The target is the antimicrobial peptide resistance and lipid A acylation protein PagP from Ferrimonas.

Target sequence: MGRAQVGALCVLMVAGTAHANDEWHHQIRFGGWSQHLEDEPFEDSPSYNETHQSIGYYYRINQCHGSERWYCQVGGSYLKDSFDNDMYAVSWSWNYPFNDYVAAGIVLGVANRTIAEYQDEIFQGTDRKWLPVFAPKLEFSYRRFSVGLAIFPQVDYLEENGSREYKIGKPTLFWDLAIAF

Starting minibinder: GKEELYDLLQELLDMVKNGEDDPLKIFEMVFKLFAKVAKVADSGELSEDEAEEILAYIMATVARYSYILSKRR

Here is the predicted structure of the unmutated complex.
């Protein structure tokens, strides 16, 4: 820690603490809204749920891996997935703050969620799976308040003539709100 | 300045009142508002407390309508 930071902070903290995001280690994220960039694959497909009613808690680890700038977050969330079923996720992210307002990062994790199952292009229902989570993200912040945008691959499960495969479609855009404390 | 911020805020309120259900249009407006609040606060036209109050209001407004927005399709 810099020597000048200790001595000057009593006076400057009132004016400058508004920009010190690294002092708030706890974060609640909520909302969760998405835009699926690919339409439902078949005529009988259910409509995607795009209001996820999410709630999550994350803990910020400053100087992640010894880096001066990178910070990490670890946490978990509950939401309704794209088929309006319960989803549970735990994740880790690596984040780089370009300035006091903008950070970019990558989320890795695992989720218990559902995907649509199709047999010969006919919707069969949803199937619950453990799936990896991977999402690049952007975070815009002012003091303790944030809005985030993440990009998730869309995954469906297809079965045709006994063959089974996961289809990766156009991405789903996801955004949410956050408050740190 | 401040006038542009309040115009943008009114635009968000109108979008919600009119039942806008496109999540990306709402995200774009929220992002513009966050950016504008930060800019106006940095210029000194808003105190940090005022800026936080406005952001809290924006977040509460969007959160209250989140479920309703998806069900209007």

All structures and outcomes here are computed predictions, not laboratory measurements.

## Round 1: Positions 63 and 67

Problem: What happens when the binder receives Ala63Thr and Tyr67Asp, both in helix 3?

Solution: The pair outperforms the start in silico and becomes the running best. Ala63 rests against target Phe30, whereas Thr63 only grazes Phe30, Trp33 and Leu177. Tyr67 has no steady partner, while Asp67 brushes target Gln53. Binder Val62 loses target Leu177. These faint contacts do not explain the gain, and neither replacement can be credited alone.

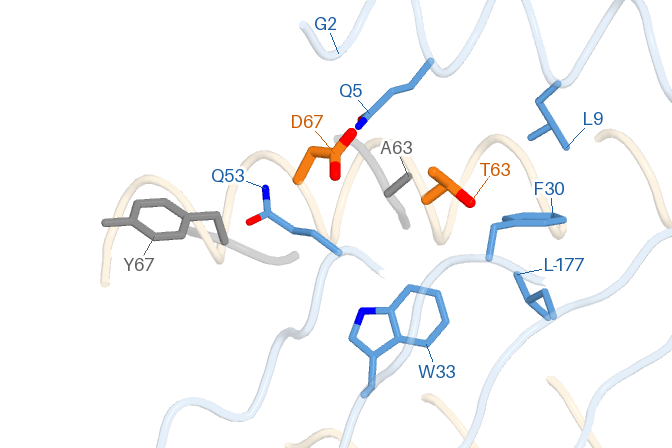
Ala63Thr and Tyr67Asp, with old side chains gray, new ones orange, and target residues, including Phe30, Trp33, Gln53 and Leu177, blue. The close-ups each come from a single predicted structure, whose polar contacts are dashed; the description keeps to bonds found in a majority of the models.

## Round 2: Positions 26 and 67

Problem: How does the binder fare with Ile26Lys in helix 2 plus the reversal Asp67Tyr?

Solution: It performs about the same in silico, so neither replacement is kept. Lys26 lies against target Trp175 as isoleucine does, plausibly through its hydrocarbon stem, and Tyr67 leans on target Gln53. Binder Met59 trades target Ile179 for Ser146, and binder Val30 loses target Val147. Both positions seem tolerant, although opposing effects could cancel.

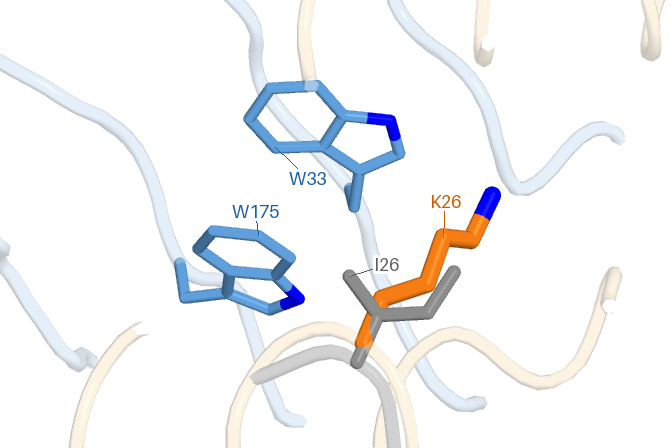
Ile26Lys with target Trp33 and Trp175.

## Round 3: Position 55

Problem: What does Leu55Glu do in the binder's helix 3?

Solution: It is computed to be strongly unfavorable, and leucine stays. Leu55 nestles against target Tyr142 and Phe145; with glutamate, the binder cannot be placed reliably. A carboxylate is costly to remove from water, and these aromatic rings probably offer little compensation.

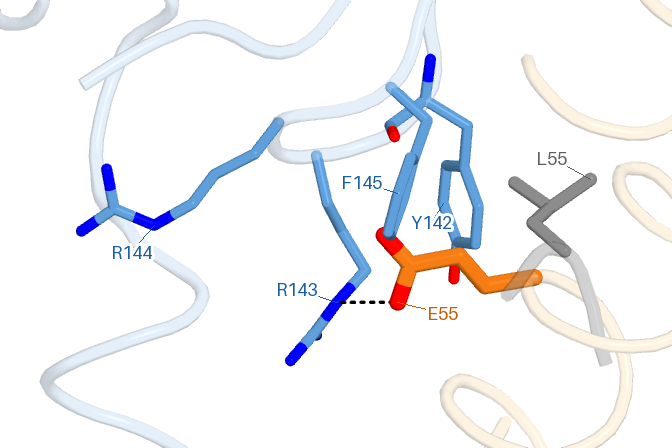
Leu55Glu with target Tyr142, Arg143, Arg144 and Phe145.

## Round 4: Position 34

Problem: Phe34Val puts a smaller hydrophobic side chain in the binder's helix 2. What follows?

Solution: The variant underperforms the running best by far in silico and is dropped. Phe34 spans target Phe140, Phe145, Ser146 and Val147. Valine holds no lasting contact, and the binder shifts. Covering these strands appears to take reach as well as hydrophobicity.

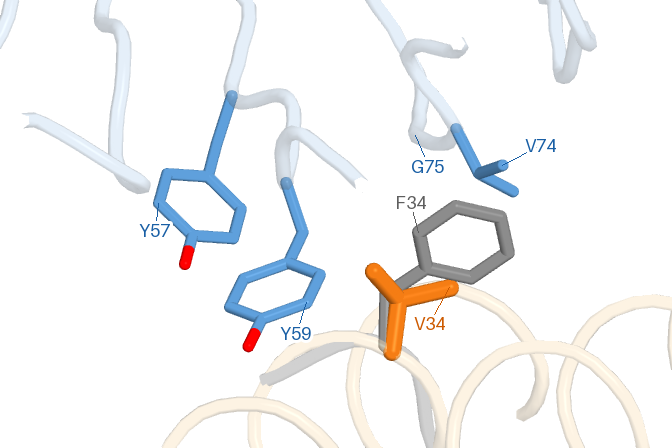
Phe34Val, with the old binder laid onto the new pose, beside target Tyr57, Tyr59, Val74 and Gly75.

## Round 5: Position 62

Problem: How does the binder respond to Val62Asp in helix 3?

Solution: The computed effect is highly unfavorable, so valine remains. Val62 sits against target Trp33 and Trp175, but the aspartate variant has no dependable predicted placement. The side chains are similar in size, which points to charge against the indole rings as the likely trouble.

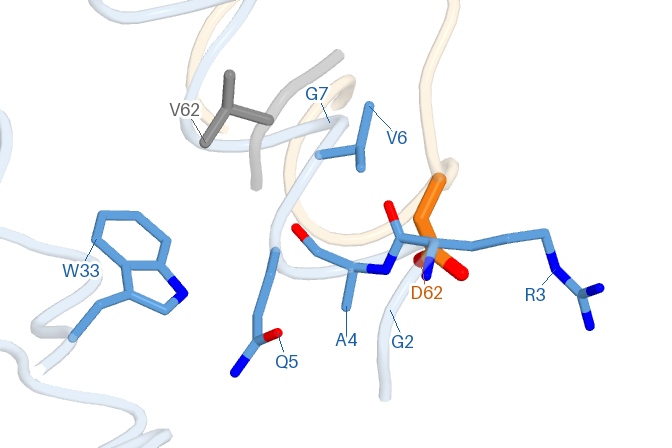
Val62Asp, laid onto the earlier design's pose, with target Trp33 and Gly2 through Gly7.

## Round 6: Positions 55 and 71

Problem: What comes of combining Leu55Phe and Lys71Gln in the binder's helix 3?

Solution: The pair underperforms in silico and is set aside. Phe55 retains leucine's target partners, Tyr142 and Phe145, and position 71 has no steady contact either way. However, binder Ala38, Ala51 and Glu52 lose their packing against target Tyr101, Tyr142 and Arg143, respectively. The larger ring may push its neighbors away, though its effect is not isolated.

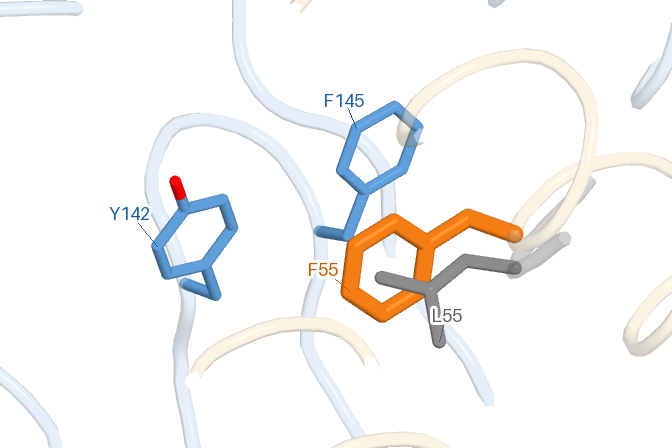
Leu55Phe with target Tyr142 and Phe145.

## Round 7: Position 35

Problem: Ala35Leu adds hydrophobic surface to the binder's helix 2. What is the result?

Solution: It underperforms severely in silico and is discarded. Ala35 just skims target Phe140, while Leu35 finds no stable partner. The binder moves, and its Val30 loses target Val147. There may be too little room for leucine in the original arrangement.

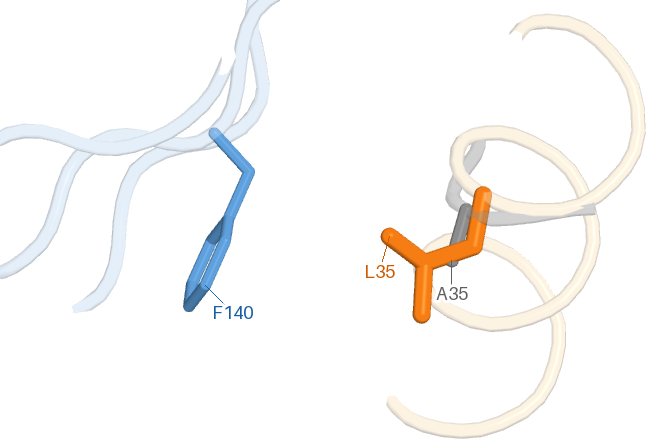
Ala35Leu with target Phe140.

## Round 8: Positions 26 and 70

Problem: What do Ile26Met in helix 2 and Ser70Lys in helix 3 do for the binder?

Solution: Together they are computed to be favorable, giving a new running best. Met26 keeps isoleucine's contact with target Trp175. Ser70 hardly reaches target Thr51 and Gln53, but Lys70 lies along both, hydrogen bonds to Gln53 and the Thr51 backbone, and forms a salt bridge with target Asp84. Lysine's length and charge seem suited to this polar patch, although methionine may also contribute.

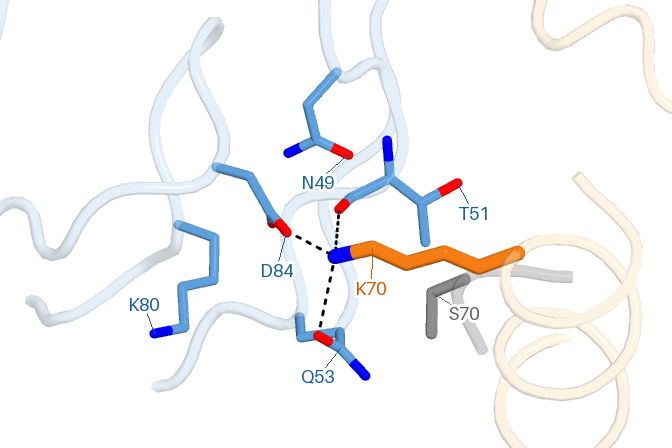
Ser70Lys with target Asn49, Thr51, Gln53, Lys80 and Asp84.

## Round 9: Positions 51 and 52

Problem: Suppose the binder's helix 3 takes Ala51Tyr and Glu52Gln. How does it compare?

Solution: It greatly underperforms the running best in silico, and neither replacement stays. Ala51 fits against target Tyr142, while Glu52 touches target Phe145 and forms salt bridges with Arg143 and Arg144. The variant yields no trustworthy arrangement. Crowding by tyrosine, loss of the negative charge, or both could be responsible.

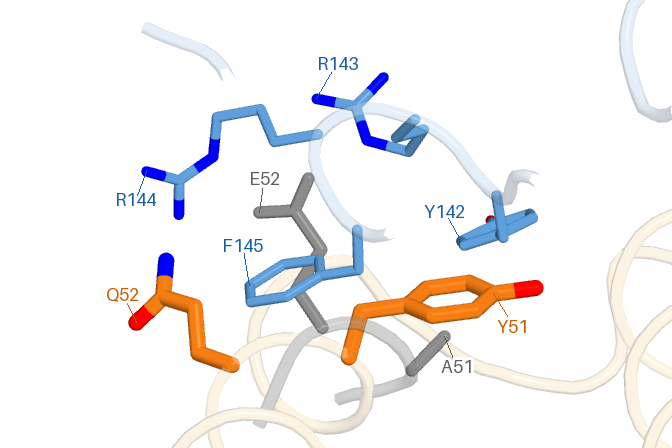
Ala51Tyr and Glu52Gln, laid onto the earlier design's pose, with target Tyr142, Arg143, Arg144 and Phe145.

## Round 10: Position 23

Problem: What is the effect of Pro23Ser, at the start of the binder's helix 2?

Solution: It is computed to be roughly neutral, and proline stays. Pro23 rests on target Ser34, and its backbone hydrogen bonds to target Trp175. Serine keeps that bond and adds hydrogen bonds to Trp175 and the Ser34 backbone, while binder Ala35 settles against target Phe140. The new bonds may simply offset the loss of proline's packing and rigidity.

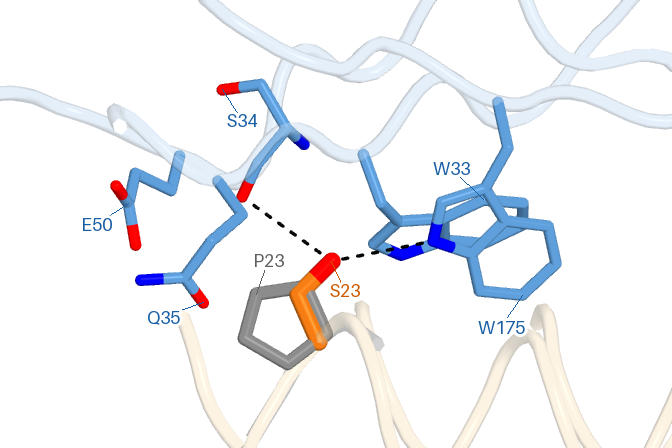
Pro23Ser with target Trp33, Ser34, Gln35, Glu50 and Trp175.

## Round 11: Position 52

Problem: Glu52Phe exchanges an acid for an aromatic ring in the binder's helix 3. How does it fare?

Solution: The exchange is computed to be very unfavorable and is not kept. Phe52 still meets target Phe145 and reaches Met13, but the salt bridges to target Arg143 and Arg144 vanish. Binder Val30 and Ala56 also lose target Val147 and Phe145, respectively. Together with round 9, this suggests that negative charge matters here.

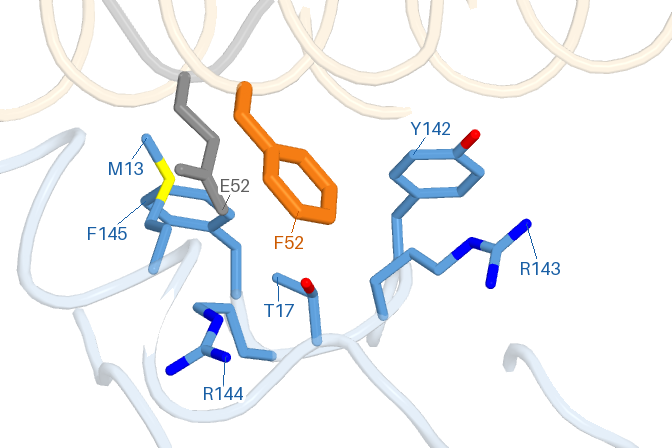
Glu52Phe with target Met13, Arg143, Arg144 and Phe145.

## Round 12: Position 66

Problem: And what does an aromatic ring do farther along the same helix, as Ser66Phe?

Solution: This variant outperforms the running best in silico and takes its place. Both serine and phenylalanine contact target Trp33, so the partner is unchanged. The phenyl ring probably covers the broad indole surface more fully than a small polar side chain can.

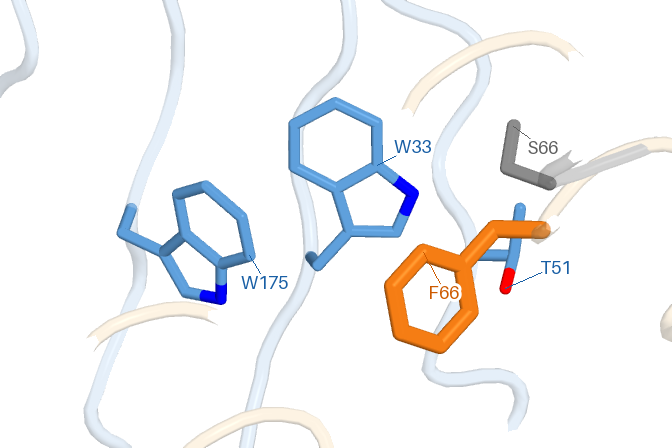
Ser66Phe with target Trp33, Thr51 and Trp175.

## Round 13: Position 59

Problem: Met59Gln roughly preserves side chain length in the binder's helix 3. What happens?

Solution: The design underperforms by a wide margin in silico, so methionine is retained. Met59 lies among target Phe30, Phe145, Leu177 and Ile179, whereas glutamine leaves the binder's placement uncertain. Its amide would presumably lack hydrogen bond partners among these nonpolar side chains.

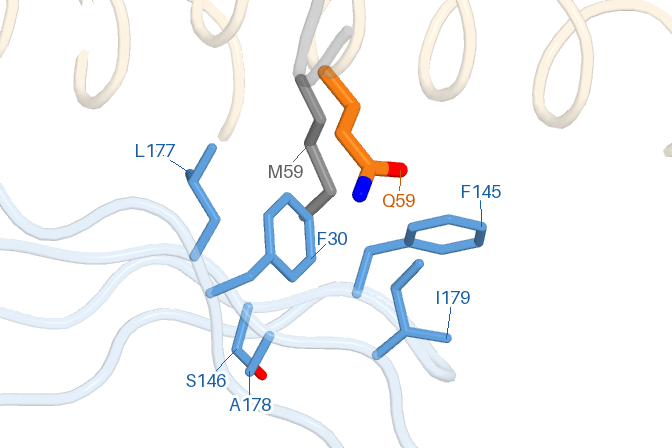
Met59Gln, laid onto the earlier design's pose, with target Phe30, Phe145, Leu177 and Ile179.

## Round 14: Positions 55 and 56

Problem: How do the neighboring replacements Leu55Asp and Ala56Ile play out in the binder's helix 3?

Solution: They are computed to be strongly unfavorable and are dropped. Beforehand, Leu55 contacts target Tyr142 and Phe145, and Ala56 lightly meets Phe145; afterward, no convincing complex emerges. An acid at position 55 is the likely cause, echoing round 3, but isoleucine's bulk cannot be excluded.

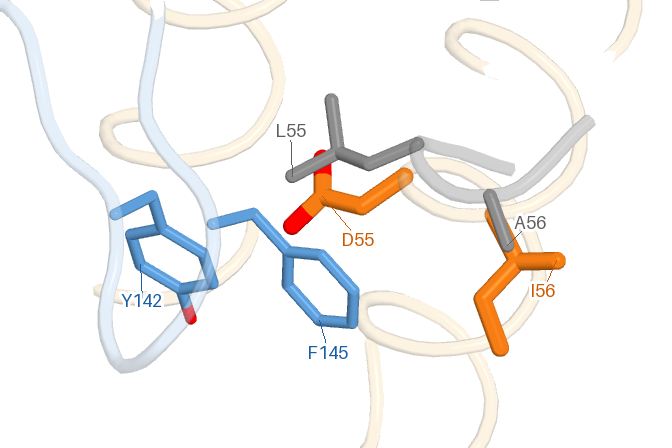
Leu55Asp and Ala56Ile with target Tyr142 and Phe145.

## Round 15: Positions 22 and 31

Problem: What results from Asp22Asn in a binder loop together with Phe31Leu in helix 2?

Solution: The pair roughly matches the running best in silico and is not carried forward. Either residue at 22 only brushes target Gln35, and Leu31 preserves phenylalanine's contact with target Phe140. Binder Val30 loses target Val147, and binder Asp67 loses its hydrogen bond to target Gln53, at little apparent net cost. Position 31 may not need a ring.

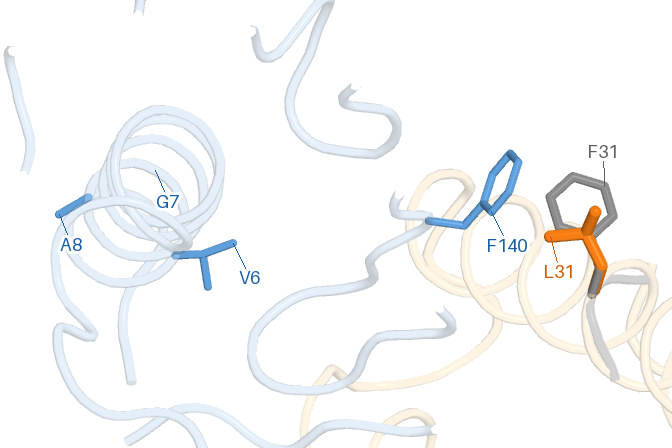
Phe31Leu with target Val6, Gly7, Ala8 and Phe140.

## Round 16: Position 23

Problem: What does Pro23Glu do at the start of the binder's helix 2?

Solution: It underperforms heavily in silico, and proline remains. The contacts with target Ser34 and Trp175 disappear as the binder changes position. Binder Leu24 loses target Leu173, and binder Asp67 no longer hydrogen bonds to target Gln53. Since serine is tolerated here, glutamate's length or charge is a likelier cause than the absence of proline.

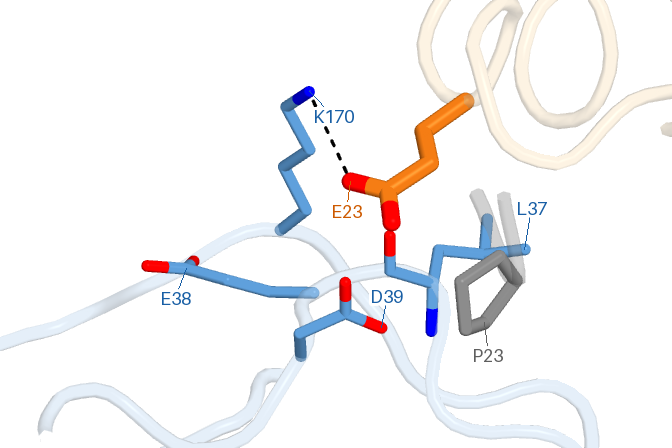
Pro23Glu, with the old binder laid onto the new pose, beside target Leu37, Glu38, Asp39 and Lys170.

## What the predictions favor

The overall best is the design from round 12, which carries Ile26Met, Ala63Thr, Ser66Phe, Tyr67Asp and Ser70Lys and far outperforms the start in silico.

Final sequence: GKEELYDLLQELLDMVKNGEDDPLKMFEMVFKLFAKVAKVADSGELSEDEAEEILAYIMATVTRYFDILKKRR

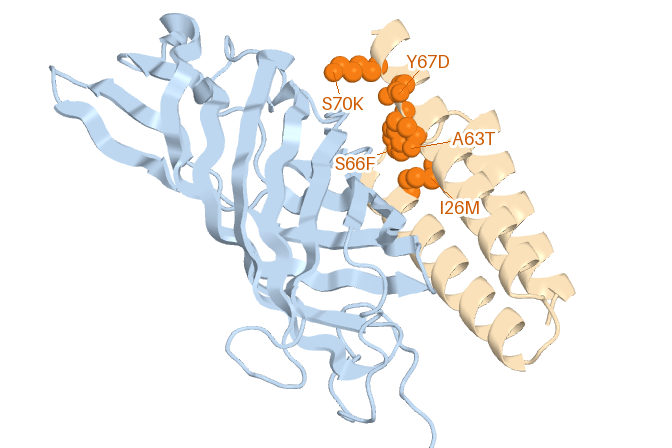
The final complex, with the target pale blue, the binder pale orange, and side chains that differ from the start as orange spheres.

The predictions favor a hydrophobic binder face laid across the target's strands. It calls for a large ring at Phe34, leucine at 55 against target Tyr142 and Phe145, and nonpolar Met59 among target Phe30, Phe145, Leu177 and Ile179. Binder Val62 and Phe66 cover target Trp33. Binder Leu24, Phe27 and Val30 extend this face, though they are untested.

At the edges, the predictions favor complementary charges: an acid at binder position 52 for target Arg143 and Arg144, and probably lysine at 70 for target Asp84 and the polar Asn49, Thr51 and Gln53. Binder positions 26, 31 and 67 appear more permissive, and 23 accepts proline or serine.

The binder changes to avoid, by these predictions, are acids at 23, 55 or 62, a polar amide at 59, a small side chain at 34, loss of the charge at 52, and extra bulk at 35 and possibly at 51 and 55.